The target is a JAB domain-containing protein from unclassified Candidatus Bathyarchaeota.

Target sequence: MEVLVDRGLLEEMLAFAKERHPKEAVMLLRGSVDREAITIKDYLFPPFATTNSISASYPIHMLPIDFSIVGSAHSHPSGSLEQSTQDIHNIYGRISLLMAYPYGLGDVVAYNKQAERLVIRVTG

Starting minibinder: QLTASEFYKLAQKLGEKVAKEYGGEPVGFRPNRKDNRIRVIVWDPKKNKYIYYFPVVDDKGNIIEEKIIEQ

Structure prediction before any mutation:
Amino acid sequence: MEVLVDRGLLEEMLAFAKERHPKEAVMLLRGSVDREAITIKDYLFPPFATTNSISASYPIHMLPIDFSIVGSAHSHPSGSLEQSTQDIHNIYGRISLLMAYPYGLGDVVAYNKQAERLVIRVTG
Amino acid sequence: QLTASEFYKLAQKLGEKVAKEYGGEPVGFRPNRKDNRIRVIVWDPKKNKYIYYFPVVDDKGNIIEEKIIEQ
Repeated sequence: MEVLVDRGLLEEMLAFAKERHPKEAVMLLRGSVDREAITIKDYLFPPFATTNSISASYPIHMLPIDFSIVGSAHSHPSGSLEQSTQDIHNIYGRISLLMAYPYGLGDVVAYNKQAERLVIRVTG
Repeated sequence: QLTASEFYKLAQKLGEKVAKEYGGEPVGFRPNRKDNRIRVIVWDPKKNKYIYYFPVVDDKGNIIEEKIIEQ
């Protein structure tokens, strides 16, 4: 199972995380899932002002099932690519994407619900 | 030009306004700062539809164009 994401989209997400630094950035990920890959096609900022975890602050259960949420993304100002215990308990959808300082294309990892790293394939 | 934080706060305020007008719930937003455009999404449970609001803002955050689509 791989994660596919367009280079331009990922660069937008990383640029925002960099501008928010040292505050955390939090996003919902929209896309599609098939047997071989999870494709990230879009991101949305949550409608609230906090940088809290999606599970604690975002009422994801109120979203229609056809909204195509595949996961969430958040930033680590510390530079760590490891999930915290709170990160593991707060996974929404199928994946959690971490963007770590200094927010380059190589500073991104994806985790599944089992806290296993997934291969990210950047397209474009 | 607006900072990312100012743009986020503006988008949040616009989402709340549209949600109130339609009696719906804010879902989220996606800025495009290069074009000074925002996509704001609200869920209208009465109509079982999304409300997509597409404002264009000037460098001070004033709305200069807008469009609404219901899906």

Every structure and binding outcome here comes from computation, and none has been measured.

Round 1 makes the binder mutations Phe29Ser and Ile41Leu. Phe29 rests on target Phe45 and shares a backbone hydrogen bond with it, while Ile41 meets target Leu44 and Phe67. What is the expected affinity change?

Result: None to speak of, so the starting design remains the current lead. Ser29 loses the packing but keeps the hydrogen bond, which needs no particular side chain. Leu41 retains target Phe67.

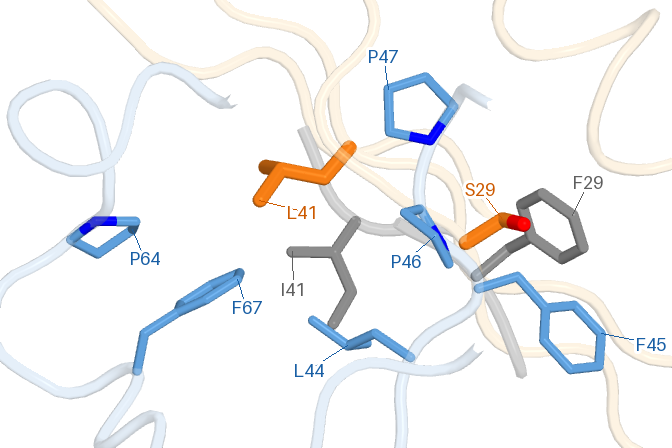
Phe29Ser and Ile41Leu near target Leu44, Phe45 and Phe67, with old side chains gray, new ones orange and target residues blue. Here and below, any dashes link polar atoms that lie close in one sampled model; the text goes by what most predictions agree on, which may be fewer bonds.

Round 2 pairs Pro26Ser with Phe29Leu in the binder's first strand, where Pro26 touches target Pro47 and Phe29 target Phe45. Does this reduce predicted binding?

Result: No, binding holds, and the lead is unchanged. Ser26 still touches target Pro47, and Leu29 now leans on it too. The backbone bond to target Phe45 survives, which may explain the tolerance.

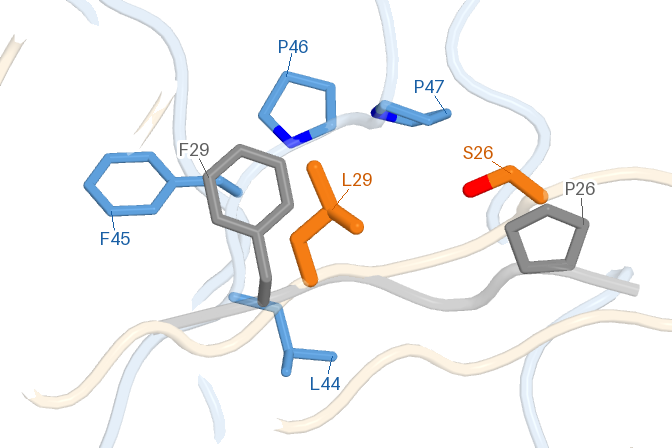
Phe29Leu and Pro26Ser beside target Phe45 and Pro47.

Round 3 tries Phe29His and Trp43Lys, replacing binder rings that lie against target Phe45 and Pro64, respectively. Does predicted binding get worse or better?

Result: Worse, most likely, and the pair is dropped. The binder cannot be placed reliably. Both mutations bring polar groups to nonpolar surfaces, and either could be responsible.

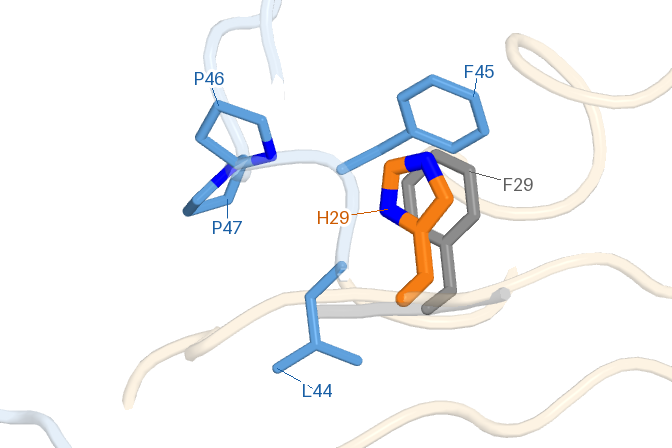
Phe29His beside target Leu44, Phe45, Pro46 and Pro47.

Round 4 combines Gln12Leu, Val27Met and Phe29Pro. Binder Gln12 hydrogen-bonds to the backbone of target Pro47, Val27 bonds through its backbone to target Tyr58 and touches target Phe67, and Phe29 pairs with target Phe45. How is affinity expected to change?

Result: Hardly at all, so the lead stays. The binder shifts, and Leu12 has no lasting contact. Pro29, lacking an amide hydrogen, loses the backbone bond. Met27 spreads across target Leu44, Phe45, Pro47 and Pro64, perhaps compensating.

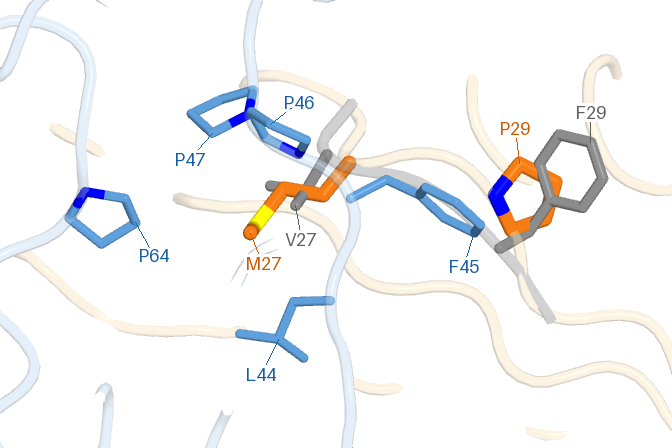
Val27Met and Phe29Pro near target Leu44, Phe45, Pro47 and Pro64, with the old binder overlaid on the new pose.

Round 5 puts Ala4Trp and Tyr8Leu in the binder's first helix. Ala4 touches target Phe16 and Glu19, bonding to the latter through its backbone, and Tyr8 lies on target Phe45. Is binding predicted to weaken?

Result: No, it holds, and the lead is unchanged. Trp4 keeps its hold on target Glu19, while Leu8 meets target Phe16, Phe45 and Thr50. Leucine seems a workable nonpolar substitute for the ring.

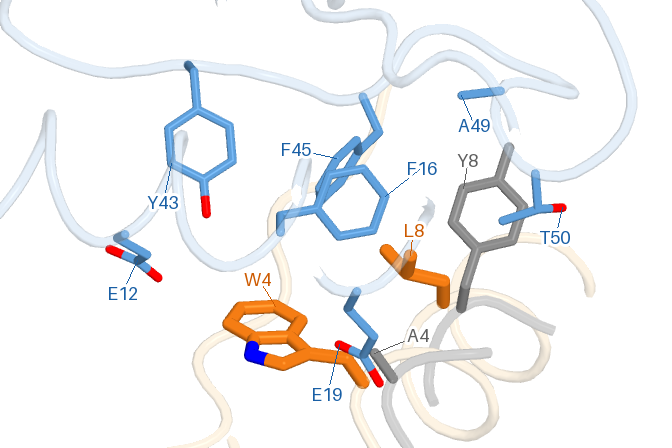
Tyr8Leu and Ala4Trp near target Phe16, Glu19, Phe45 and Thr50.

Round 6 introduces Arg30Lys and Ile41Lys. Binder Arg30 forms salt bridges with target Glu12 and Asp42 and lies along target Tyr43, while Ile41 contacts target Leu44 and Phe67. Is modelled binding better or worse?

Result: Probably worse, and the pair is discarded. No dependable binding position emerges. Lys30 conserves a charge, whereas Lys41 brings one to a hydrophobic patch, making it the likelier cause.

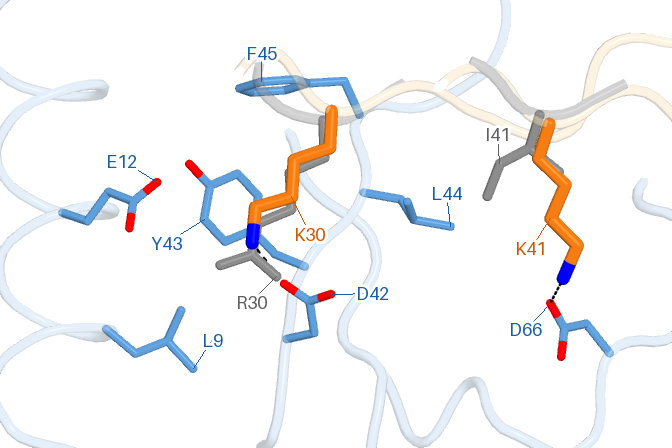
Arg30Lys and Ile41Lys near target Glu12, Asp42, Tyr43 and Leu44.

Round 7 couples Arg30Lys with Pro31Ile. Binder Arg30 engages target Glu12, Asp42 and Tyr43, and Pro31 sits against target Phe45. What is the expected effect on affinity?

Result: An increase, and this becomes the current lead. Lys30 keeps target Asp42 and Tyr43 but releases Glu12, and Ile31 stays on target Phe45. Isoleucine suits a strand better than proline, which may help, though neither mutation is tested alone. The result also strengthens the suspicion against Lys41 in round 6.

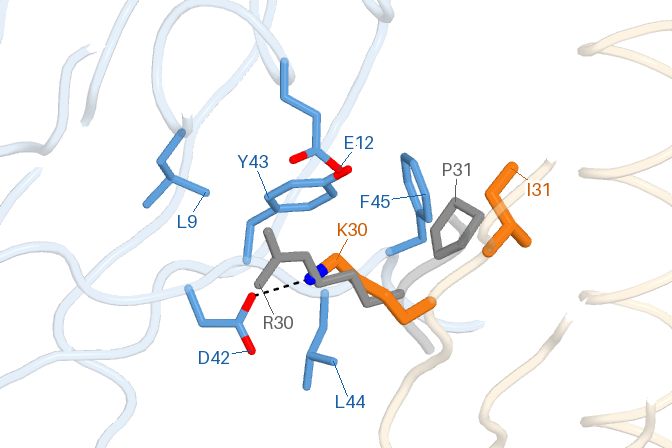
Arg30Lys and Pro31Ile near target Glu12, Asp42, Tyr43 and Phe45.

Round 8 makes Glu25Asp, shortening a binder side chain that only grazes target Pro59 and Met62. Does this lower predicted affinity?

Result: No, it holds steady, and the mutation is not kept. Asp25 has no persistent partner, suggesting that this position contributes little.

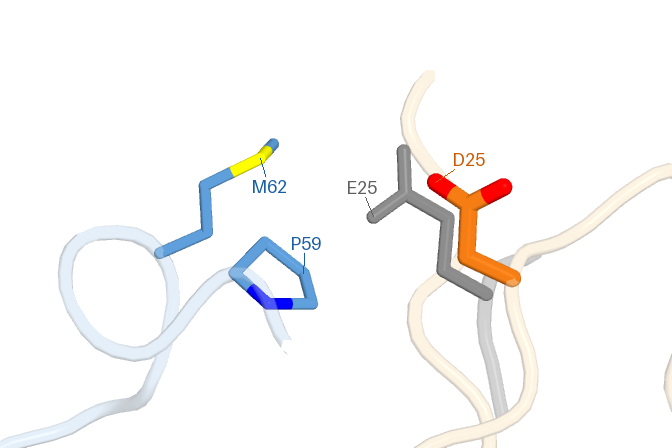
Glu25Asp near target Pro59 and Met62.

Round 9 tests Gln12Lys, Phe29Met and Lys30Ala. In the current lead, Gln12 touches target Phe48, Phe29 pairs with target Phe45, and Lys30 engages target Asp42 and Tyr43. Does the prediction get worse or better?

Result: Much worse, so the lead stands. The model finds no convincing placement. Alanine cannot form the salt bridge, and Lys12 puts charge by an aromatic ring, but the three effects cannot be separated.

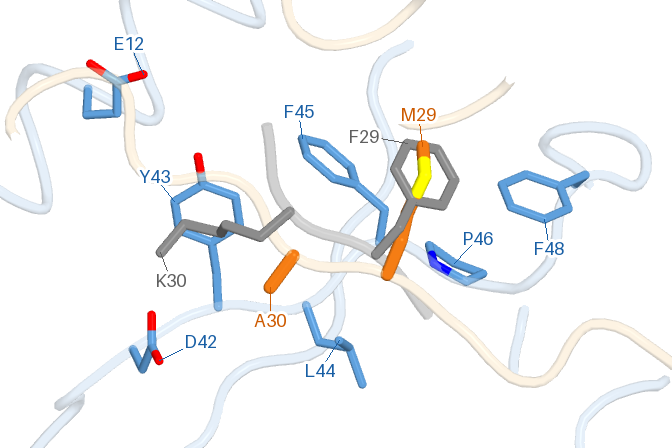
Phe29Met and Lys30Ala near target Asp42, Tyr43 and Phe45.

Round 10 makes Gly28Ala in the binder's first strand, where glycine just brushes target Phe45 and Pro47. What affinity change is expected?

Result: An increase, giving a new lead. The added methyl group meets target Leu44, although binder Ile41 loses that contact. Alanine probably fills a small nonpolar gap and may also steady the strand.

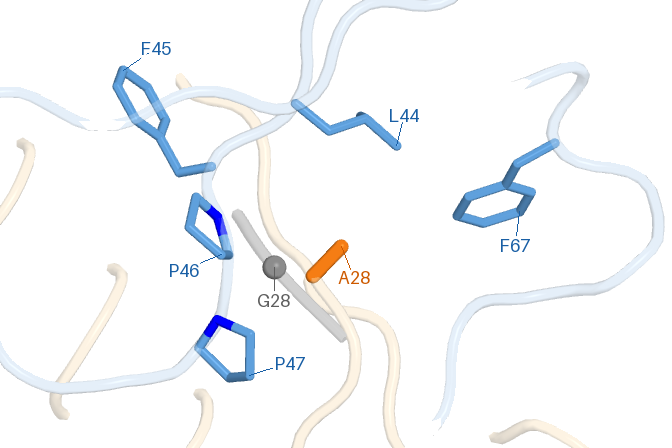
Gly28Ala near target Leu44, Phe45 and Pro47.

Round 11 tries Ala4Met and Tyr8Thr. Binder Ala4 has a backbone bond to target Glu19, and Tyr8 now nestles among target Phe16, Arg20 and Phe45. Does this reduce predicted binding?

Result: Yes, it does, and the pair is dropped. Met4 adds packing against target Phe16 and Glu19, but Thr8 scarcely reaches Phe16. Since the Trp4 and Leu8 pair was tolerated, the short, polar threonine is the likelier problem.

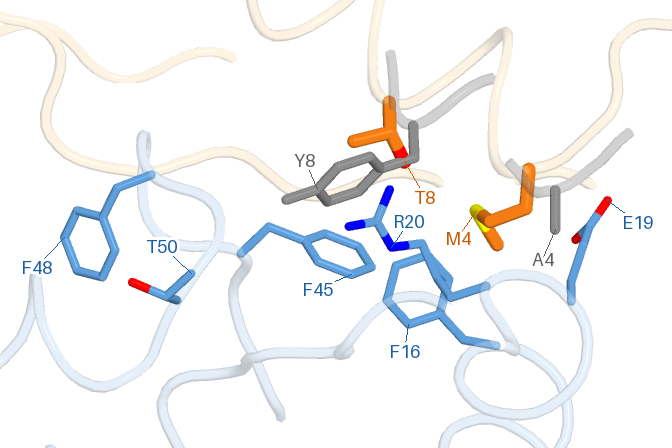
Tyr8Thr and Ala4Met near target Phe16, Glu19, Arg20 and Phe45.

Round 12 combines Tyr8Arg and Ala28Ser. Binder Tyr8 contacts target Phe16, Arg20 and Phe45, and Ala28 contacts target Leu44. Is binding expected to be worse or better?

Result: Far worse, most likely, and the lead is retained. No reliable complex is predicted. Arg8 may be repelled by target Arg20, and Ser28 brings a hydroxyl to a nonpolar spot, so both are suspects.

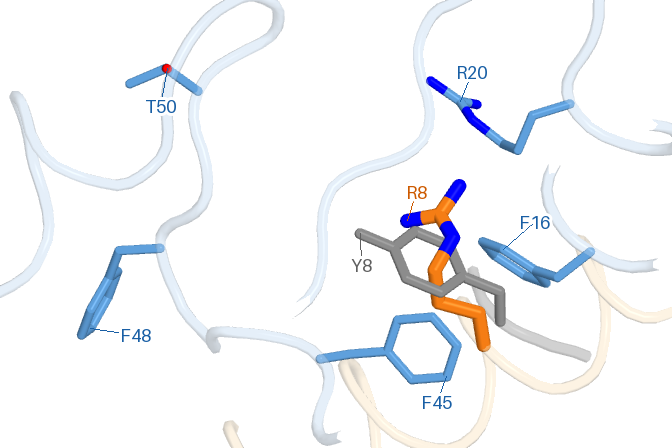
Tyr8Arg near target Phe16, Arg20 and Phe45.

Round 13 makes Ala4Gly and Gln12Met in the binder's first helix. Ala4 bonds through its backbone to target Glu19, while Gln12 only skims target Pro47 and Phe48. How should predicted affinity change?

Result: It rises, and both mutations join the lead. Gly4 preserves the backbone bond, and Met12 settles against target Pro47 and Phe48. A flexible nonpolar chain plausibly suits those rings better than an amide, though the credit belongs to the pair.

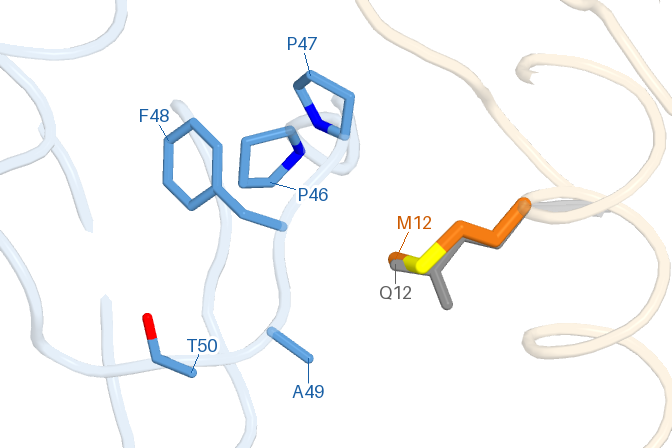
Gln12Met near target Pro47 and Phe48.

Round 14 tests Ser5Val, at a binder position whose backbone hydrogen-bonds to target Glu19. Does modelled binding weaken?

Result: No, it holds, and Ser5 stays. Val5 keeps the bond and adds packing with target Glu19 and Arg20, but binder Tyr8 loses contact with that arginine, so the changes may cancel.

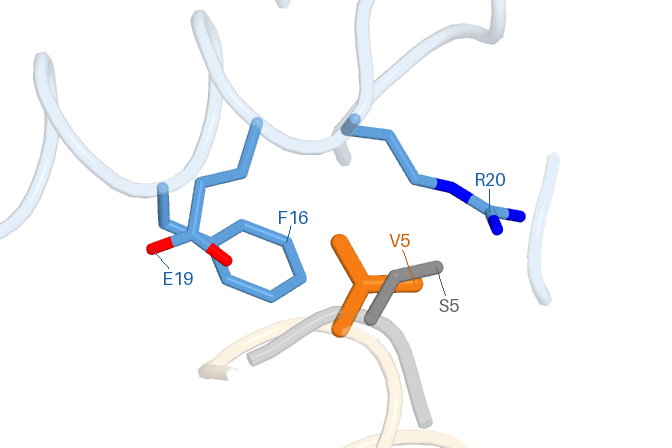
Ser5Val near target Phe16, Glu19 and Arg20.

Round 15 brings Thr3Ser, Arg39Lys and Val40Ala. Binder Thr3 grazes target Glu19, Arg39 sits near the similarly charged target Arg30, and Val40 has no regular target contact. Is predicted binding worse or better?

Result: Better, most likely, and all three are carried forward. None of the new residues touches the target consistently, though binder Phe29 gains contact with target Pro46. Relief of charge repulsion may help, but the contacts do not clearly explain the gain.

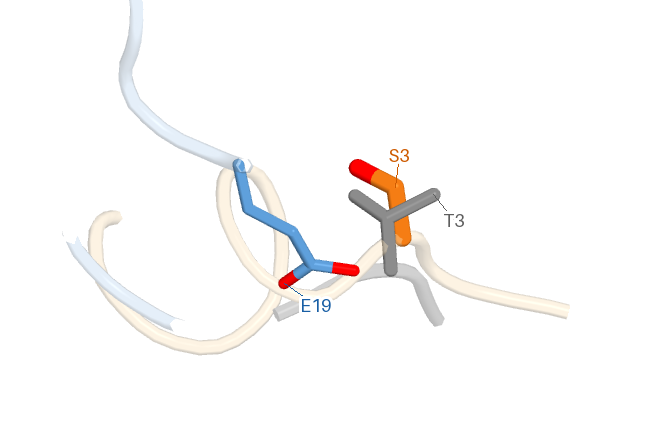
Thr3Ser near target Glu19.

Round 16 makes Phe29Lys. Binder Phe29 lies against target Phe45 and Pro46, with its backbone bonded to Phe45. What is the expected affinity change?

Result: A large decrease, so Phe29 stays. The binder has no trustworthy docked position. Variants with serine, leucine or proline here held up on the starting design, so the cost probably comes from placing a charge against nonpolar rings, more than from losing phenylalanine.

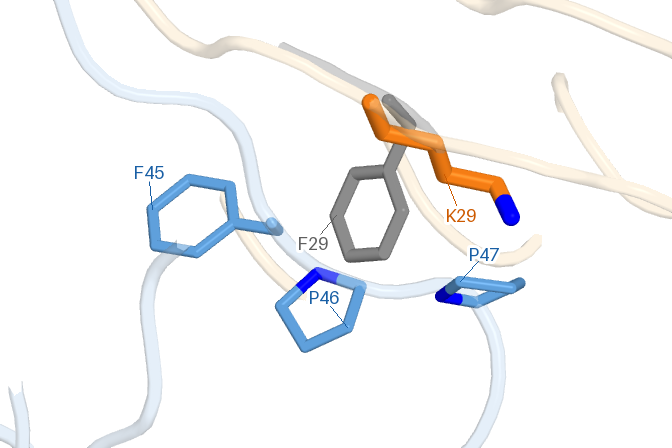
Phe29Lys beside target Phe45, Pro46 and Pro47.

Round 17 combines Phe29Asn, Lys30Ala and Arg33Ile. Binder Phe29 covers target Phe45 and Pro46, Lys30 engages target Asp42 and Tyr43, and Arg33, in a loop, lightly touches target Glu19. Does this reduce predicted binding?

Result: Yes, sharply, and the lead is unchanged. Asn29 keeps only the backbone bond, Ala30 loses the salt bridge and tyrosine contact, and Ile33 has no steady partner. Both variants containing Ala30 fare very poorly, which suggests that the lysine matters, although each also alters position 29.

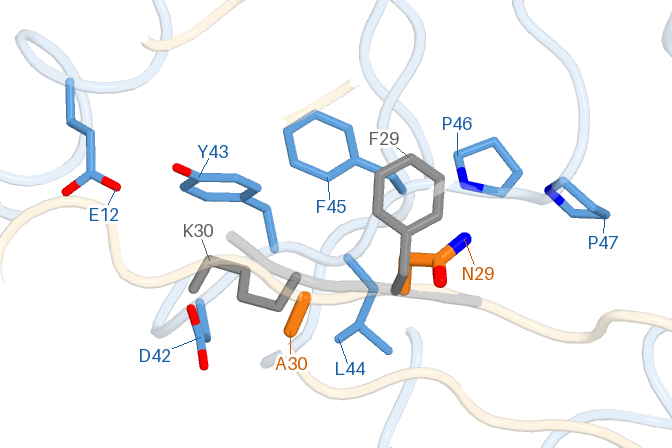
Phe29Asn and Lys30Ala near target Asp42, Tyr43, Phe45 and Pro46.

The best design is the lead from round 15, predicted to bind far better than the start and with a confidently modelled interface. It carries Thr3Ser, Ala4Gly, Gln12Met, Gly28Ala, Arg30Lys, Pro31Ile, Arg39Lys and Val40Ala.

Final sequence: QLSGSEFYKLAMKLGEKVAKEYGGEPVAFKINRKDNRIKAIVWDPKKNKYIYYFPVVDDKGNIIEEKIIEQ

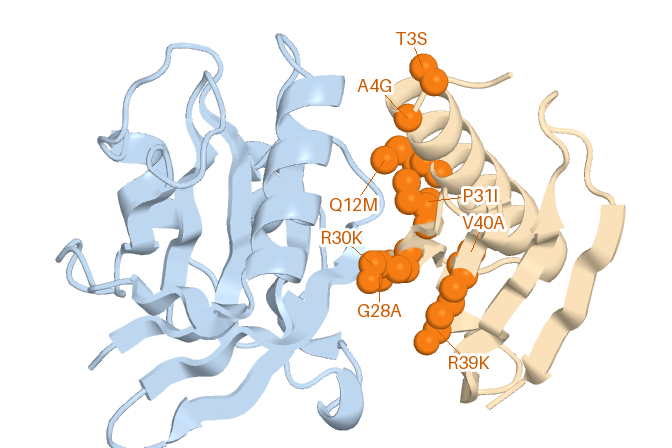
The final complex, with the target pale blue, the binder pale orange and side chains that differ from the start as orange spheres.

The predictions favor a binder whose first strand runs along target residues 42 to 47, with a backbone bond from position 29 to target Phe45. On that strand they favor alanine at 28 against target Leu44, nonpolar side chains such as Phe29 and Ile31 around target Phe45, and a positive residue at 30 to reach target Asp42 and lie along Tyr43.

On the binder's helix, they favor a sizeable hydrophobic residue at 8 against target Phe16 and Phe45, and methionine at 12 against target Pro47 and Phe48. Position 4 bonds to target Glu19 through its backbone, so glycine suffices. Nonpolar contact from binder Ile41 to target Phe67, and from binder Tyr50 to target Pro64, extends the interface.

The clearest thing to avoid is lysine at binder position 29. On evidence from combined mutations, the predictions also disfavor positive charge at 8, 12, 41 or 43, a short polar residue at 8, and removal of the charge at 30.